# Side-chain swaps in a nanobody against AseR

The target was the HTH-type transcriptional repressor AseR from Alteromonadales.

Target sequence: MTSQLTPIGLFKSLSDPIRLSIVMLLIAEKELCVCEFTEALDEIQPKISRNLALLKTAGLVVNRRQGQWIYYSINTQLPSWAKTVLSETYNGNKALVAGPLAKLNLVGKNEDRPQILCCGSTK

Starting nanobody, numbered sequentially: QLQLVESGGGLVQAGGSLRLSCTASGSTEVMGWFRQGPGKEREFVAYIRVKDGRTYYADSVKGRFTISRDNAKNTLYLQMNSLKSEDTAVYYCAAIGASPEDTEVVWGKGTRVTVSS

In silico complex, binder last:
Amino acid sequence: MTSQLTPIGLFKSLSDPIRLSIVMLLIAEKELCVCEFTEALDEIQPKISRNLALLKTAGLVVNRRQGQWIYYSINTQLPSWAKTVLSETYNGNKALVAGPLAKLNLVGKNEDRPQILCCGSTK
Amino acid sequence: QLQLVESGGGLVQAGGSLRLSCTASGSTEVMGWFRQGPGKEREFVAYIRVKDGRTYYADSVKGRFTISRDNAKNTLYLQMNSLKSEDTAVYYCAAIGASPEDTEVVWGKGTRVTVSS
Repeated sequence: MTSQLTPIGLFKSLSDPIRLSIVMLLIAEKELCVCEFTEALDEIQPKISRNLALLKTAGLVVNRRQGQWIYYSINTQLPSWAKTVLSETYNGNKALVAGPLAKLNLVGKNEDRPQILCCGSTK
Repeated sequence: QLQLVESGGGLVQAGGSLRLSCTASGSTEVMGWFRQGPGKEREFVAYIRVKDGRTYYADSVKGRFTISRDNAKNTLYLQMNSLKSEDTAVYYCAAIGASPEDTEVVWGKGTRVTVSS
């Protein structure tokens, strides 16, 4: 009883700069939390959270809890045509997220970043 | 091409203070301090966003170290107070340039800090 992802649904989800960047980051990093997206994309958390919710409703991303953190990742149940669209979009357009990825890698590895970015901010 | 020059390292007694500086040759989007102790991997110390001044710290230095930036001089600072022997390391400045084409982390050469008992 899983809702079917349509091509129009996929492309509508991706035709937003923030949602496209979120998805491209998840292809590159496998999983990230909200604070990592806000830092990488230089956006406020309500905007990131809203777009993650839209991507989750569309079936493109899933989340899981690990300890005190909620991680988002690409839905592994996507049909192969959709996975191919996402991977080819990333492979041909890595520049879209190269700067954002550099910012995340400056802070450290994925497992360390949530503690620093979500809990460590002063202001 | 963005370049970073650190200064201010030296020998200091435990409990003492030291201030590190890092001057950037161009505009930066983010800057940070890292350190590498003897026989250890390079580790995150502190990070600042240039746009709004938001800061982040490693747990091991919270309350003792303060990162700050002078935007006019394009200079990053690390004020290190209550120094401990485990703070002994080479301290590196790191940055990402502000242009859309700036997609790699740039590192300084490092400045040595030795904390003696």

All structures and binding effects described here were computed, not measured.

## Trial 1

Histidine in place of the binder's Tyr47 left predicted binding about the same. Tyrosine had hydrogen-bonded to target Glu39 and rested against Glu39, Leu106 and Val107. Histidine kept only the hydrogen bond, while other contacts shifted, possibly compensating. The starting design remained the template, the best design so far.

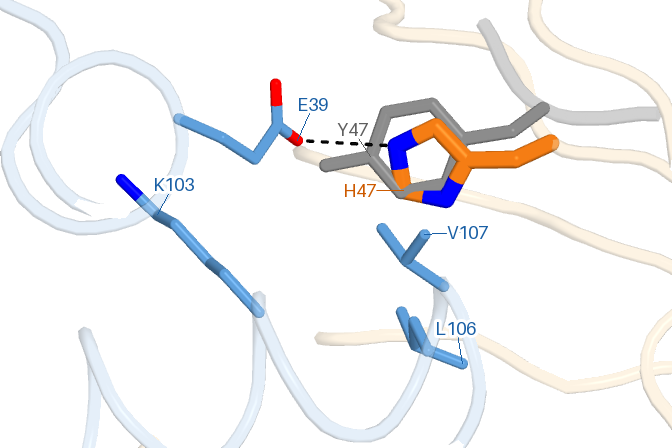
Histidine (orange) in place of binder Tyr47 (gray), with target Glu39, Leu106 and Val107 (blue). Here and below, any dashes link polar atoms that lie close in one sampled model; the text counts only contacts that most of the models share.

## Trial 2

With leucine in place of Arg49 and tyrosine in place of Thr55, predicted binding was far weaker. Arginine had formed a salt bridge with target Glu39, and threonine had hydrogen-bonded to target Thr122. The variant could not be placed reliably on the target, and neither swap could be blamed alone.

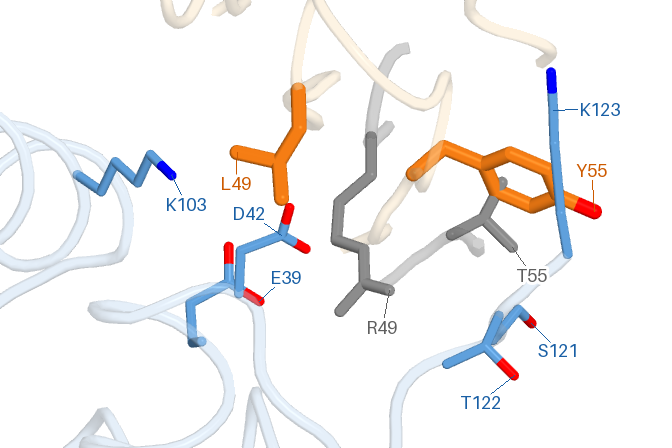
Leucine and tyrosine in place of Arg49 and Thr55, with target Glu39 and Thr122.

## Trial 3

Histidine in place of Tyr47, paired with tyrosine in place of Thr55, made little difference to predicted binding. Histidine still reached target Glu39 and Val107, but Tyr55 lost threonine's hydrogen bonds to target Thr122, suggesting they were dispensable. Neither swap was kept.

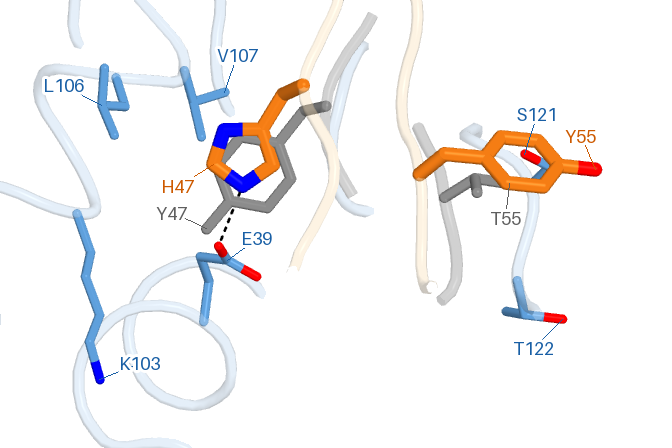
Histidine and tyrosine in place of Tyr47 and Thr55, with target Glu39, Val107 and Thr122.

## Trial 4

Leucine in place of Tyr56 left predicted binding essentially level, and the template stood. Tyrosine had hydrogen-bonded to target Glu39 and lain against Ile116, Leu117 and Ser121, whereas leucine only grazed the target. Binder Arg54 took over Arg49's salt bridge to Glu39, but the contacts did not clearly explain the tolerance.

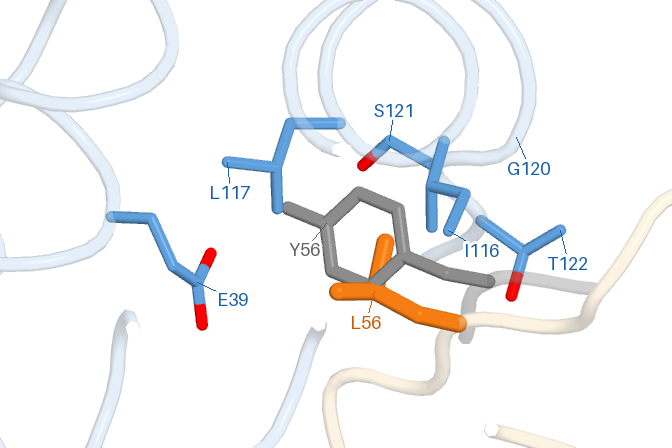
Leucine in place of Tyr56, with target Glu39, Ile116 and Leu117.

## Trial 5

Arginine in place of Val30 strengthened predicted binding. Valine had simply leaned on target Lys103. Arginine kept that contact, reached Leu106 and formed salt bridges with target Glu39 and Asp42. Its long, positively charged side chain suited these acids, apparently outweighing both the like charge of Lys103 and the loss of binder Lys51's bridge to Asp42. This design became the template.

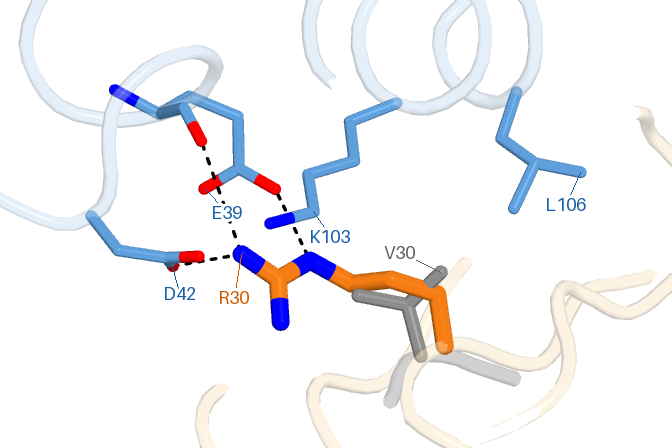
Arginine in place of Val30, with target Glu39, Asp42, Lys103 and Leu106.

## Trial 6

On the Arg30 template, histidine in place of Tyr47 made predicted binding stronger and was carried forward. The smaller ring stayed against target Leu106 and Val107 but gave up tyrosine's contacts with Glu39. Because this swap had been neutral in trial 1, its benefit seemed to depend on Arg30, perhaps through reduced crowding around Glu39.

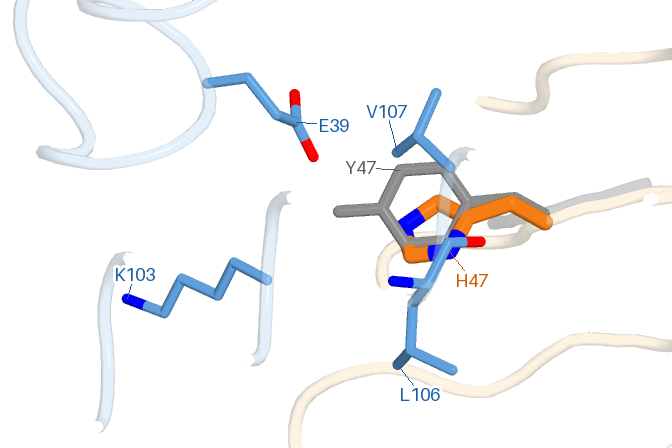
Histidine in place of Tyr47, with target Glu39, Leu106 and Val107.

## Trial 7

Tyrosine in place of the binder's Val105 weakened predicted binding sharply. It retained valine's contacts with target Ala102 and Leu106 and added target Asn105, so lost contacts were not the explanation. The bulky ring may have fitted poorly against this helix.

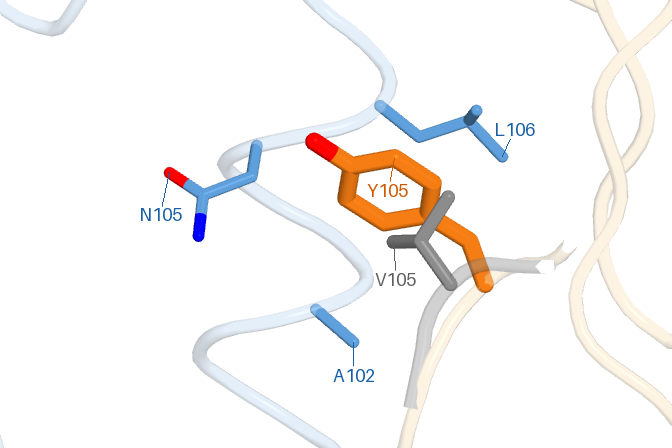
Tyrosine in place of binder Val105, with target Ala102, Asn105 and Leu106.

## Trial 8

With arginine in place of Glu29, predicted binding was weaker. Glutamate had formed a salt bridge with target Lys103, despite lying near the target's negative Asp42. Arginine merely brushed Gly99 and Lys103, so reversing the charge probably cost a useful attraction.

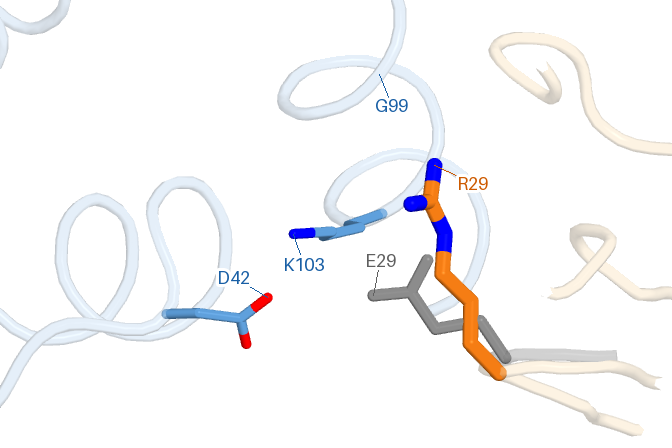
Arginine in place of Glu29, with target Asp42, Gly99 and Lys103.

## Trial 9

Leucine in place of Met31 and serine in place of Arg54 produced no appreciable change in predicted binding. Leucine skimmed target Leu106, where methionine had made no lasting contact, and serine lost arginine's faint touch on target Ser121 and Thr122. Both positions looked peripheral, and neither swap was retained.

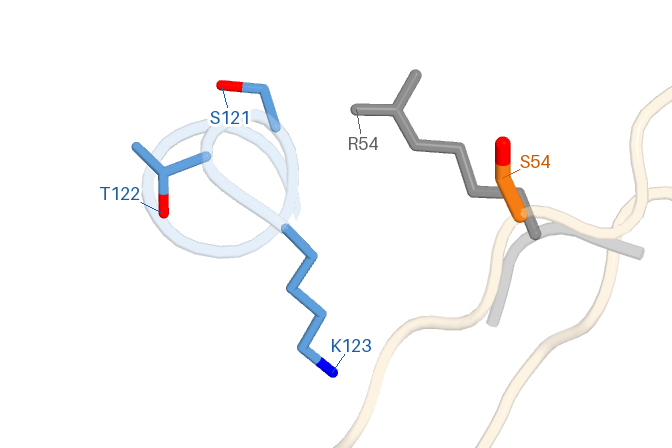
Serine in place of Arg54, with target Ser121, Thr122 and Lys123.

## Trial 10

Histidine in place of Arg49 gave stronger predicted binding and joined the template. A hydrogen bond replaced the salt bridge to target Glu39, and binder His47 also gained a hydrogen bond to that acid. With Arg30 already supplying positive charge there, a compact polar partner may have suited Glu39 better than another arginine.

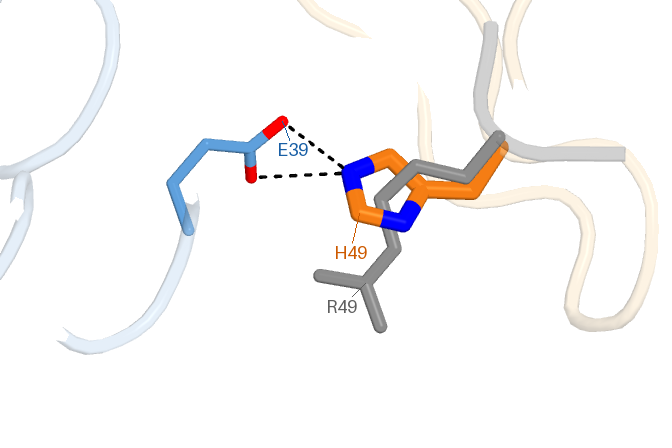
Histidine in place of Arg49, with target Glu39.

## Trial 11

Tyrosine in place of His47, restoring the original residue, made predicted binding much weaker. Both residues hydrogen-bonded to target Glu39 and touched Leu106 and Val107, but tyrosine also pressed against Glu39. One plausible reading was that it crowded an acid now engaged by binder Arg30 and His49.

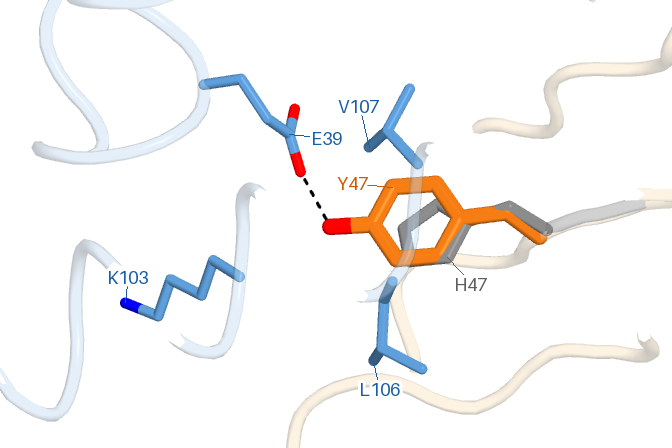
Tyrosine in place of His47, with target Glu39, Leu106 and Val107.

## Trial 12

With arginine in place of His47, predicted binding became far weaker. Arginine formed a salt bridge with target Glu39 and a hydrogen bond to the Lys103 backbone, but abandoned histidine's contacts with Leu106 and Val107. Extra bulk and positive charge near binder Arg30 may have outweighed the new bonds.

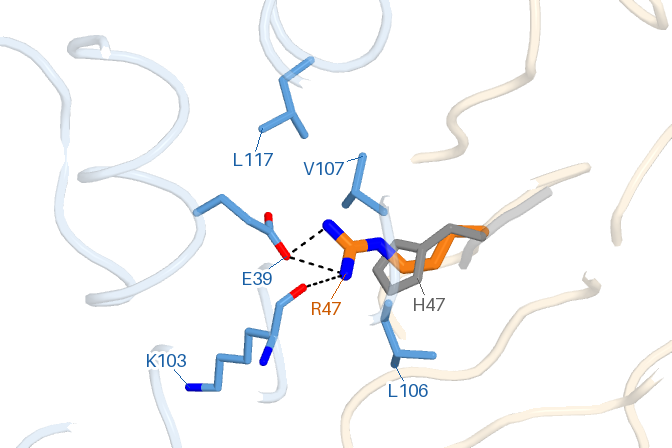
Arginine in place of His47, with target Glu39, Lys103, Leu106 and Val107.

## Trial 13

Glycine in place of His47 left predicted binding roughly unchanged, and the template kept histidine. Removing the side chain erased its contacts with target Glu39, Leu106 and Val107. This suggested that avoiding an oversized residue here mattered more than making those contacts.

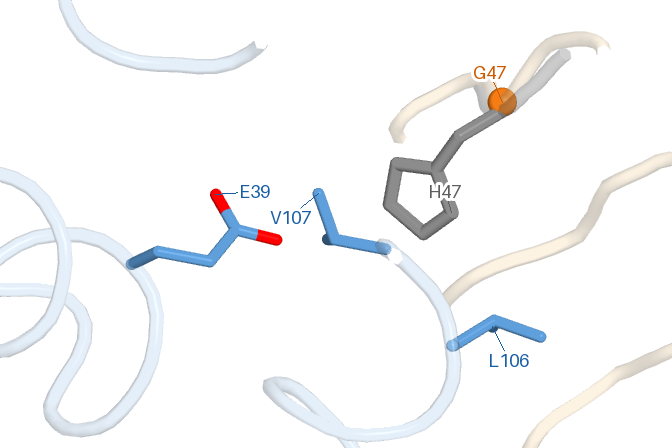
Glycine in place of His47, with target Glu39, Leu106 and Val107.

## Trial 14

Leucine in place of Ile96 and isoleucine in place of Val105 together strengthened predicted binding, and both entered the template. Leu96 stayed against target Ala102 and Lys103 but let go of Leu106. Ile105 kept valine's contacts with Ala102 and Leu106 and added target Asn105. Binder His47 lost its hydrogen bond to target Glu39. The reshaped hydrophobic pair may have matched the helix better, though neither swap was tested alone.

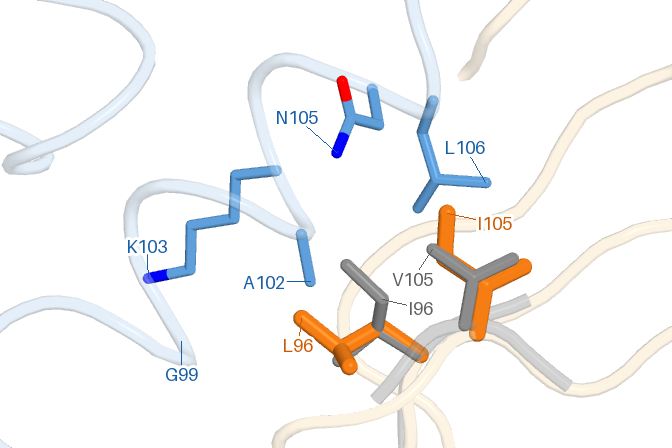
Leucine and isoleucine in place of Ile96 and Val105, with target Ala102, Lys103, Asn105 and Leu106.

## Trial 15

Tryptophan in place of His47 greatly weakened predicted binding. Histidine had nestled against target Leu106 and Val107, whereas the variant yielded no trustworthy arrangement to inspect. The result was consistent with a size limit at this position.

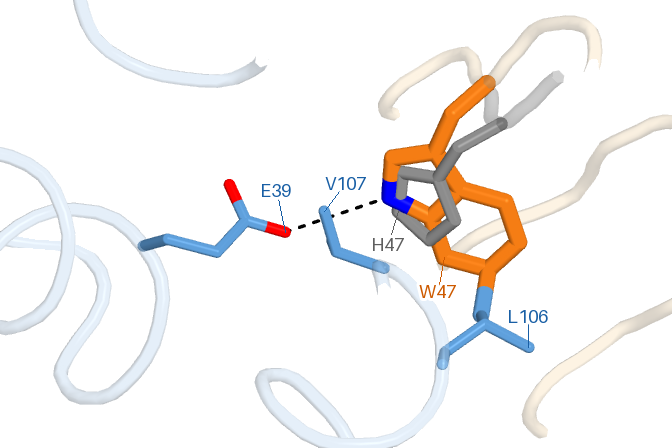
Tryptophan in place of His47, with target Glu39, Leu106 and Val107.

## Trial 16

Glycine in place of His47, now alongside Leu96 and Ile105, kept predicted binding about level and was not adopted. Histidine's contacts with target Leu106 and Val107 vanished, again at little apparent cost.

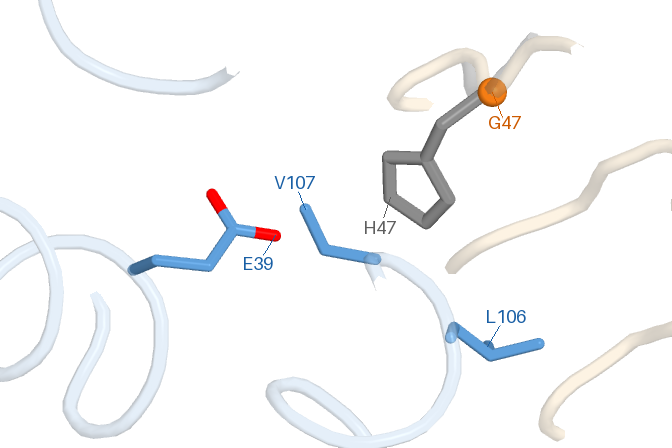
Glycine in place of His47, with target Glu39, Leu106 and Val107.

## What the predictions favored

The best design came from trial 14 and carried Arg30, His47, His49, Leu96 and Ile105. Its predicted binding was far stronger than the starting nanobody's, and its interface was modelled with confidence.

Final sequence: QLQLVESGGGLVQAGGSLRLSCTASGSTERMGWFRQGPGKEREFVAHIHVKDGRTYYADSVKGRFTISRDNAKNTLYLQMNSLKSEDTAVYYCAALGASPEDTEIVWGKGTRVTVSS

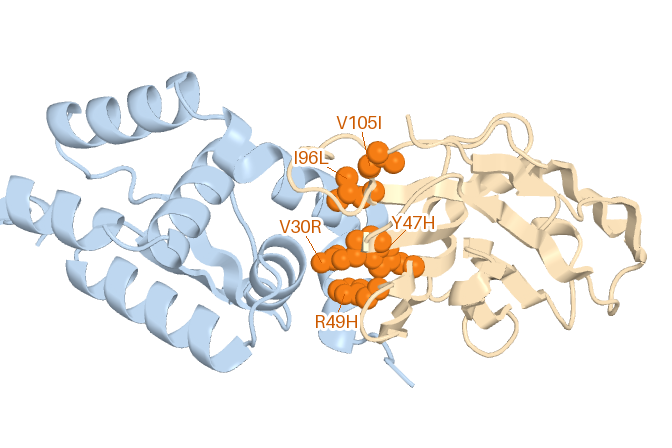
The final complex, with the target pale blue, the binder pale orange and side chains differing from the start as orange spheres.

The predictions favored complementary charges: arginine at binder position 30 for target Glu39 and Asp42, and glutamate at 29 for target Lys103. With Arg30 present, they preferred a hydrogen-bonding histidine to arginine at 49.

They also favored medium-sized aliphatic side chains at binder positions 96 and 105, against the target helix bearing Ala102 and Leu106. Binder Phe34, Phe44 and Thr103 added packing, and Glu41 paired with target Lys109, but these were never varied. Binder positions 31 and 54 to 56 appeared more tolerant.

The swaps to avoid, by these predictions, were a charge reversal at 29, tyrosine at 105 and the combination of Leu49 with Tyr55. Once Arg30 and His49 were in place, position 47 accepted histidine or even glycine, while the larger tyrosine, arginine and tryptophan each made predicted binding far weaker.